# Fitting a minibinder to HspQ, step by step

The site on heat shock protein HspQ from a Planctomycetota bacterium posed a mixed chemical problem. Aromatic and aliphatic side chains (Y18, Y20, W37, L42, V56) lay among polar and charged ones (R17, N41, T43, D60, H61), so a binder had to cover greasy surface without stranding groups that needed hydrogen bonds. All structures and binding outcomes here were computed, and none was measured in the lab.

Target sequence: MEEKFKYTVGQLVEHQRYSYRGVVVSRDSSCQASSEWYEGNLTQPAREQPWYHVLVHGGDHSTYVAEENLREDTGGEQVIHPLAATFFMYFTEGRYTPREGASFPGAEG

Starting binder: QSKEDFVAAVKRLKGSPEYREMERYVREGNDAALVQFIFRIAELRPFYNALSPDQQVDAAVRAIRNQ

Backbone model:
Amino acid sequence: MEEKFKYTVGQLVEHQRYSYRGVVVSRDSSCQASSEWYEGNLTQPAREQPWYHVLVHGGDHSTYVAEENLREDTGGEQVIHPLAATFFMYFTEGRYTPREGASFPGAEG
Amino acid sequence: QSKEDFVAAVKRLKGSPEYREMERYVREGNDAALVQFIFRIAELRPFYNALSPDQQVDAAVRAIRNQ
Repeated sequence: MEEKFKYTVGQLVEHQRYSYRGVVVSRDSSCQASSEWYEGNLTQPAREQPWYHVLVHGGDHSTYVAEENLREDTGGEQVIHPLAATFFMYFTEGRYTPREGASFPGAEG
Repeated sequence: QSKEDFVAAVKRLKGSPEYREMERYVREGNDAALVQFIFRIAELRPFYNALSPDQQVDAAVRAIRNQ
């Protein structure tokens, strides 16, 4: 069991509030960010849910997002991100296939 | 701290086209457009991982409205 993850690495997602698109590059079963970072958010989604590192489409950075703040990206288009080729082999049927052995650095990227 | 540094970075953009566009999104209450625009501003890039989008919106709104 994937520990009840709603999204998989390589899946396209969209932030529910801000509508930016991205691709999931790593997953944590609970929030790994410091209490200082977490408590500074305006919305404080529960730490005890999955949290995802997302490569932001059109940027060169990542975000760290609670599962409840994501939705599936129904557009199905590739993301533009300089690190996408580092972590993924190819894009088919609306999702990326992860490269073996590639790992995304921790919560702060 | 990082939030204060972000506010200062936004204020340093005063007079630029980027600042005027952020002002427009703040005035319109369009937080989605504001976040997506912030993600394209090179001067704010150092803060993208240190502050969540929520924090970036709050700080940008404060920087612009407290001018």

The 67-residue binder met this site mainly through helices 3, 4 and 5. Each step made substitutions in the running best, which was initially the starting design.

## Step 1: S52L

Against the starting design, S52L lowered predicted affinity for the target. Binder S52, in the loop before helix 5, had hydrogen-bonded to target N41. Leucine is bulkier and has no hydroxyl to make that bond, which may explain why the variant could not be placed with confidence. Serine stayed.

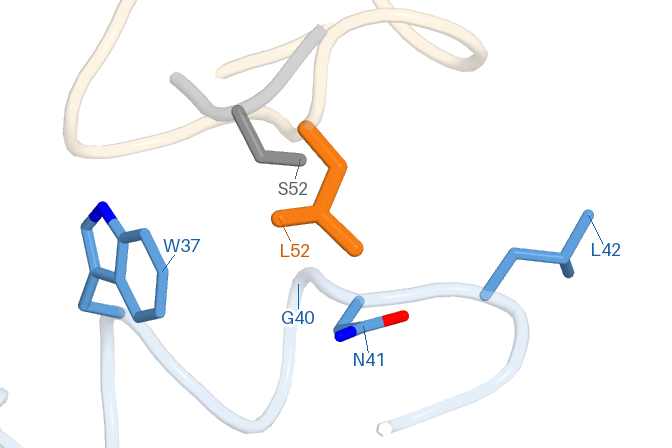
S52L is shown near target W37, G40, N41 and L42, with the old side chain gray, the new one orange and target residues blue. The close-ups each come from a single predicted structure, whose polar contacts are dashed; the description keeps to bonds found in a majority of the models.

## Step 2: Q36I and S52T

Q36I with S52T seemed to hurt predicted binding, and no reliable pose emerged. Binder Q36, on helix 3, had hydrogen-bonded to the backbone of target Y18 and rested against Y20. Isoleucine lacks its amide, while threonine keeps a hydroxyl at 52 but adds a branch. Either could have been responsible, and both were dropped.

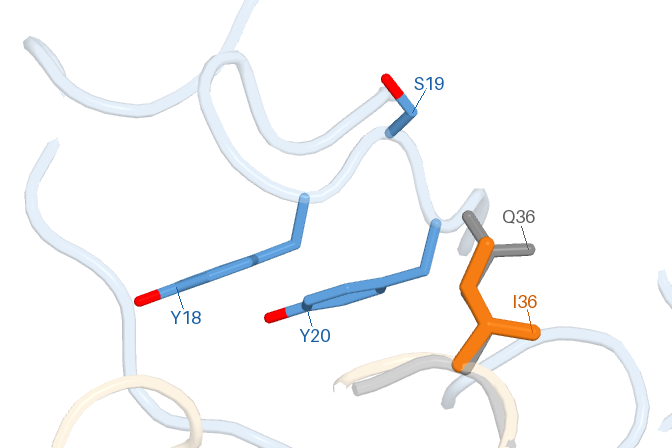
Q36I, laid onto the earlier pose, is shown beside target Y18, S19 and Y20.

## Step 3: S52R and D58E

S52R and D58E yielded a binder predicted to be looser, with an uncertain pose. A long, charged arginine replaced the serine that bonded to target N41, and glutamate lengthened the helix 5 acid that lay against target L42. Crowding at either site was plausible. Neither was kept.

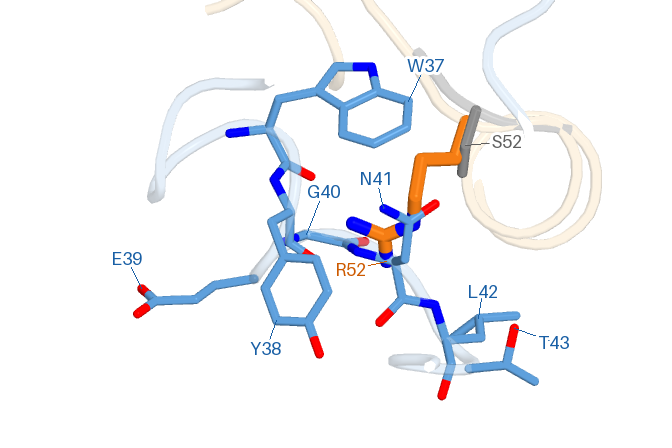
S52R, laid onto the earlier pose, is shown near target W37, G40, N41 and L42.

## Step 4: F39W, Q55H and D58G

The predicted effect of F39W, Q55H and D58G on target engagement was a large improvement, making this the running best. On helix 3, binder F39 had packed against target Y20, V56 and H61; the larger tryptophan kept these and reached T63. On helix 5, H55 preserved the glutamine's packing on target G40 and N41 and its bond to the G40 backbone, adding a bond to the N41 backbone.

G58 only grazed target L42, but removing a charge beside that greasy residue may have helped. Binder N49 also settled against target H61, and binder D54 against N41. This step alone could not apportion the credit.

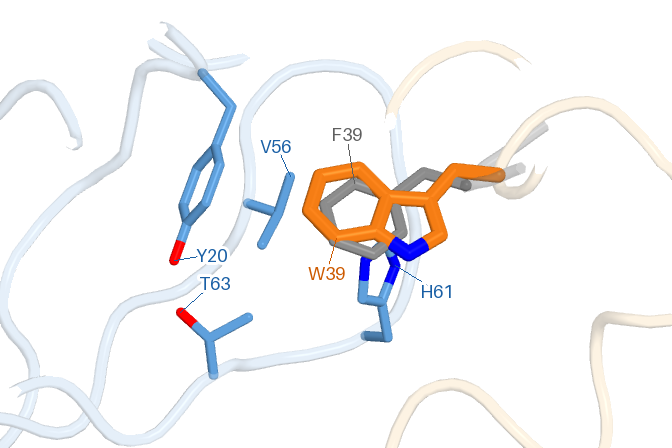
F39W is shown among target Y20, V56, H61 and T63.

## Step 5: K3I and Q56L

With the running best as the baseline, K3I and Q56L raised predicted affinity, and both were carried forward. Neither position, on helices 1 and 5, touched the target steadily before or after. Elsewhere, new hydrogen bonds joined binder W39 to target H61, the binder A50 backbone to target W37, and binder H55 to target N41, while binder Q36 left target Y20. The more hydrophobic side chains may have acted indirectly, by adjusting how the helices sat.

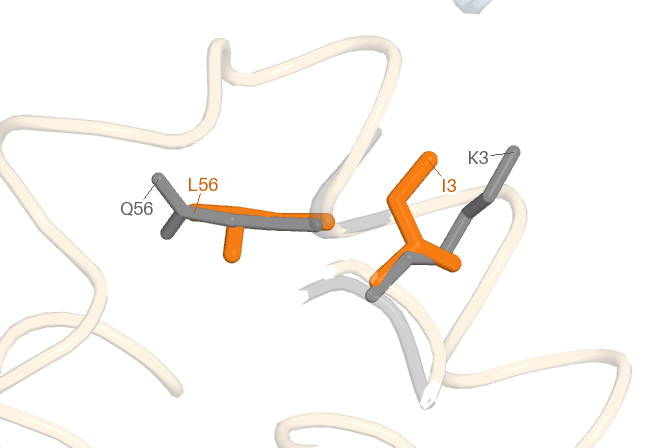
K3I and Q56L are shown with no target residue close enough to draw.

## Step 6: N49Y and P53V

N49Y with P53V seemed to hurt predicted binding badly and was discarded. On helix 4, tyrosine still packed against target H61 but traded the asparagine's bond to the target S62 backbone for one to D60. Valine, like the proline early in helix 5, touched target Y18 and T63.

Binder D31 gained contact with target Y18, and binder H55 a bond to the G40 backbone, but the new bonds from A50 to target W37 and H55 to N41 disappeared. Added bulk or the loss of proline's rigidity may have shifted the fit.

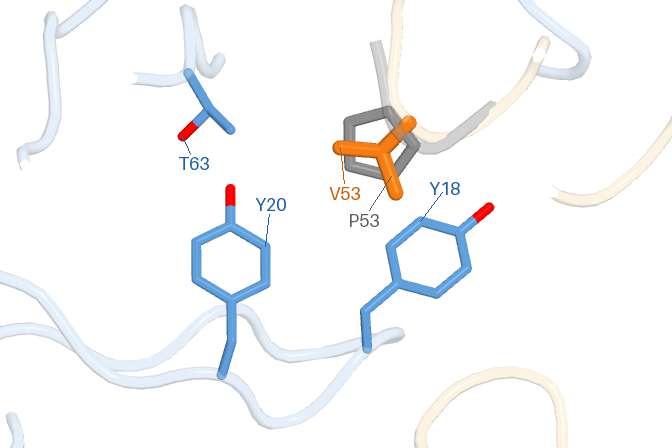
P53V is shown beside target Y18, Y20 and T63.

## Step 7: V35L

V35L, applied to the running best, yielded a looser binder in the prediction. Valine on helix 3 had packed against target Y18, and leucine reached Y20 as well. However, binder H55 lost a hydrogen bond to target N41, suggesting that extra bulk here disturbed the fit elsewhere. Valine was retained.

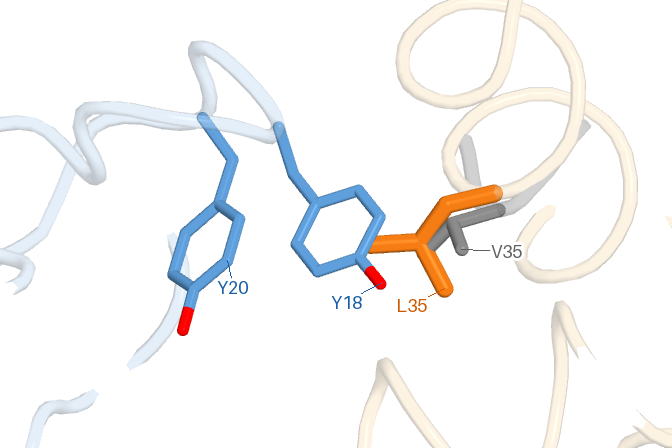
V35L is shown beside target Y18 and Y20.

## Step 8: Y48G, P53R and D54N

Predicted engagement was greatly reduced by Y48G, P53R and D54N, and the pose became unreliable. Glycine removed the helix 4 ring that covered target H61, and arginine put a charge where proline had met target Y18 and T63. Asparagine neutralized binder D54, which had hydrogen-bonded to target Y18, T43 and the backbone of L42 and T43. Any of these could have mattered, and none was kept.

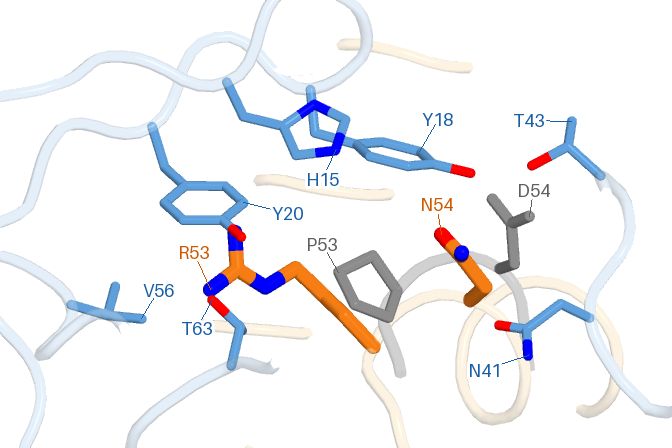
D54N and P53R, laid onto the earlier pose, are shown near target Y18, Y20, N41, T43 and T63.

## Step 9: A32R, Q36N and R45L

A32R, Q36N and R45L sharply lowered predicted affinity, leaving no trustworthy pose. Binder A32 had offered a small helix 3 surface to target Y18, where arginine may not have fitted. Asparagine shortened the reach from position 36 to the Y18 backbone, and leucine could not replace the salt bridge from R45, on helix 4, to target D60. The set was dropped with its individual effects unresolved.

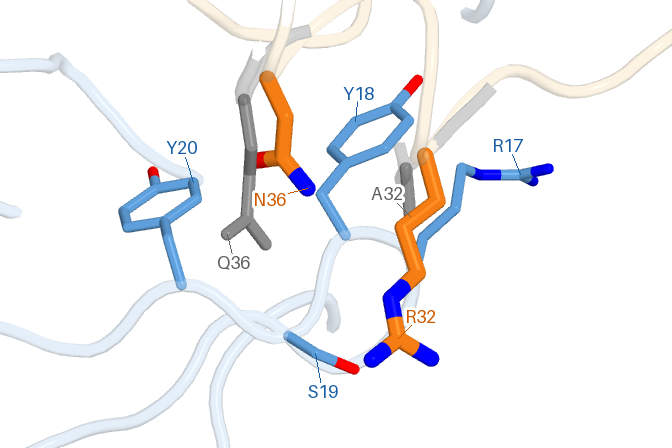
A32R and Q36N are shown near target R17, Y18, S19 and Y20.

## Step 10: W39F

The reversion W39F seemed to do great harm to predicted binding. Phenylalanine still packed against target Y20, V56 and H61, but lost the contact with T63 and the hydrogen bond to H61. New contacts from binder D31, Q36 and N49 did not compensate. This isolated a contribution from tryptophan, probably through its broad ring and NH donor, and W39 stayed.

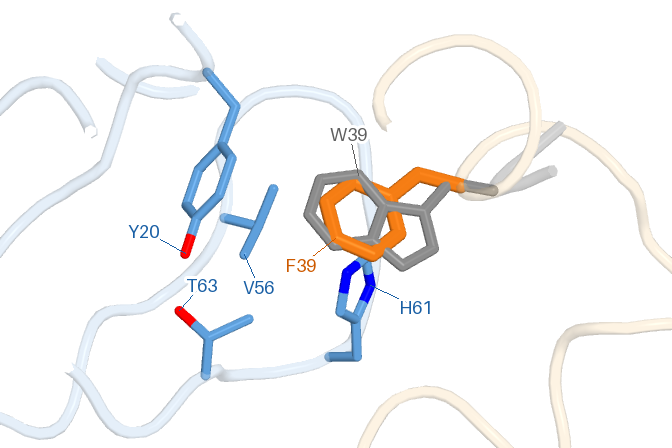
W39F is shown among target Y20, V56, H61 and T63.

## Step 11: Q36N and D54P

Q36N and D54P yielded a binder predicted to be far looser, with no dependable placement. Proline could not supply the aspartate's hydrogen bonds to target Y18, L42 and T43, and the shorter amide at 36 may again have fallen short of the Y18 backbone. Their shares of the loss were unclear, and both were discarded.

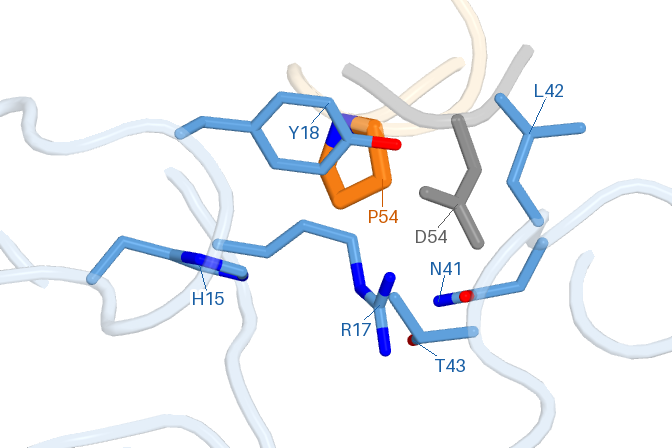
D54P is shown near target Y18, N41, L42 and T43.

## Step 12: A50W

With A50W, predicted engagement was comparable to the running best. This helix 4 position bonded to target W37 through its backbone, which tryptophan did equally well. The large ring found no steady contact of its own, although binder N49 gained a bond to target S62. Alanine was kept.

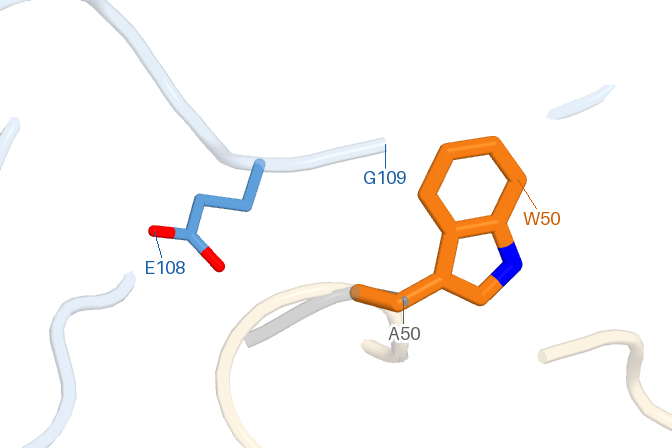
A50W is shown near target E108 and G109.

## Step 13: D54E

D54E lowered predicted affinity far below the running best. Glutamate kept the bonds to target T43 and the backbone of L42 and T43, but merely packed against Y18 instead of hydrogen-bonding to it. Binder D31 also lost a salt bridge to target R17, and binder H55 a bond to N41. With the charge unchanged, the extra methylene probably spoiled a tight geometry. Aspartate stayed.

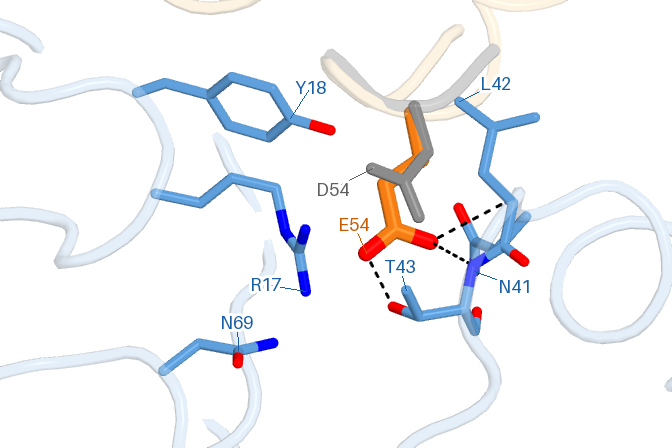
D54E is shown among target R17, Y18, N41, L42 and T43.

## Step 14: W39H

W39H seemed to hurt predicted binding severely, and the complex could not be modelled with confidence. Histidine offers a ring NH, but is smaller and more polar than tryptophan and probably could not cover target Y20, V56, H61 and T63. Together with step 10, this suggested that neither a smaller greasy ring nor a smaller donor sufficed. W39 remained.

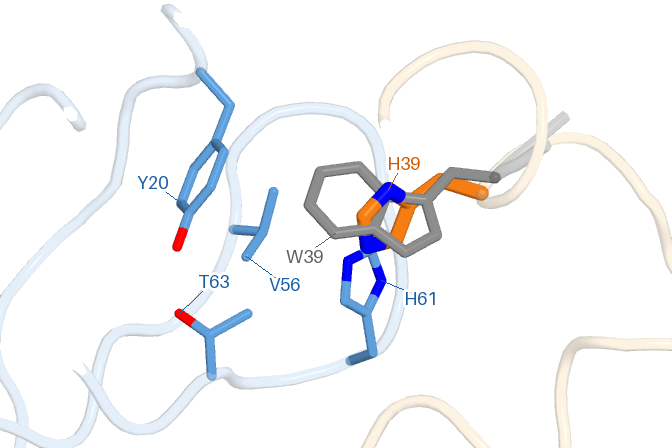
W39H is shown among target Y20, V56, H61 and T63.

## Step 15: L44F

L44F yielded a binder predicted to be tighter, and it became the running best. Neither side chain at this helix 4 position touched the target steadily, so the contacts did not explain the gain. Better packing within the binder was one possibility.

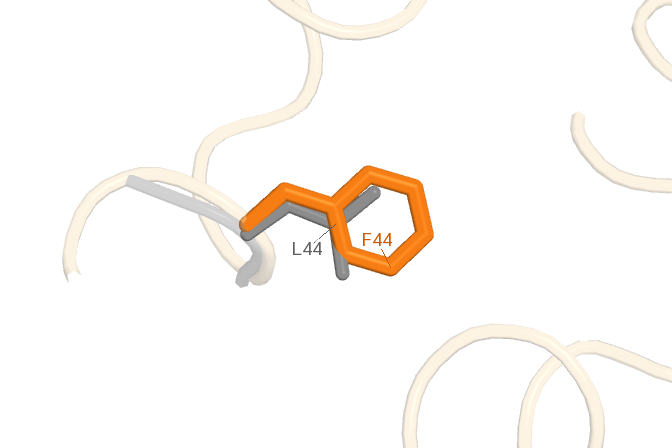
L44F is shown with no target residue close enough to draw.

## Step 16: V35A, R45M and S52P

Predicted engagement fell steeply with V35A, R45M and S52P, and the pose was uncertain. Alanine offered less surface to target Y18, and methionine had no charge to pair with target D60. Proline removed the hydroxyl of binder S52, which had bonded to target N41 while resting against W37. No single cause could be identified, and none of the substitutions was kept.

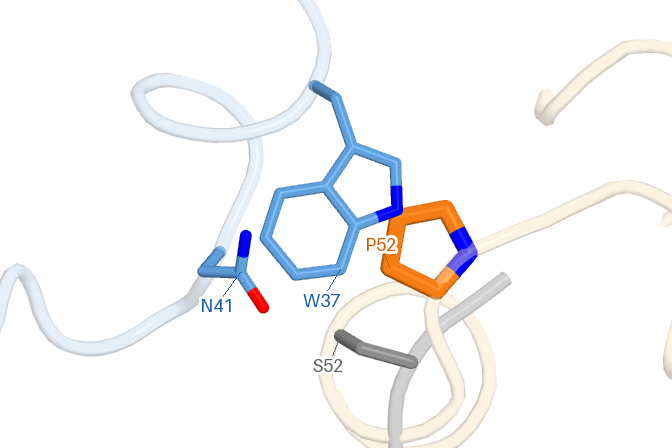
S52P, laid onto the earlier pose, is shown beside target W37 and N41.

## What this target wanted from a binder

The best design carried K3I, F39W, L44F, Q55H, Q56L and D58G. It had a confidently modelled interface and was predicted to bind far better than the start.

Final binder: QSIEDFVAAVKRLKGSPEYREMERYVREGNDAALVQFIWRIAEFRPFYNALSPDHLVGAAVRAIRNQ

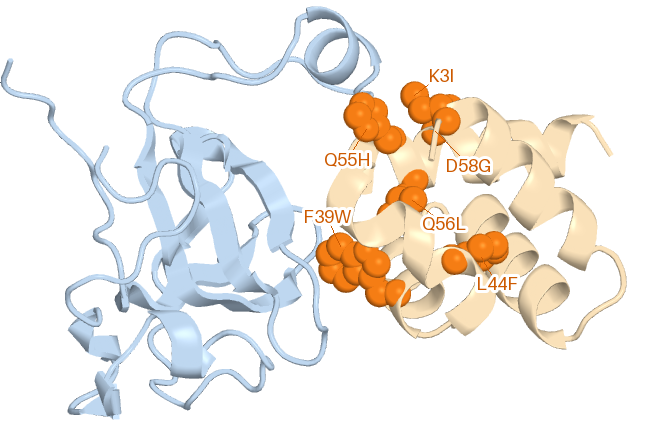
The final complex is shown with the target pale blue, the binder pale orange and side chains that differ from the start as orange spheres.

The predictions most clearly favored tryptophan at binder position 39, spanning target Y20, V56, H61 and T63, and a short acid at 54, bonding to target Y18 and the L42–T43 loop. They also favored a small, polar serine at 52 beside target N41, and valine over leucine at 35 against target Y18.

Other preferences rested on combined substitutions and were less certain. Binder H55 engaged target W37, G40 and N41, with glycine nearby at 58. Compact A32 and P53 and the long amide of Q36 met target Y18, the positive R45 paired with target D60, and Y48 and N49 covered target H61. Away from the interface, the predictions favored F44 and the hydrophobic pair I3 and L56, while extra bulk at 50 brought no clear benefit.

They argued against smaller rings at 39, a longer acid at 54, and greasy bulk at 35 or 52. Extra packing did not help when hydrogen bonds were lost along with it.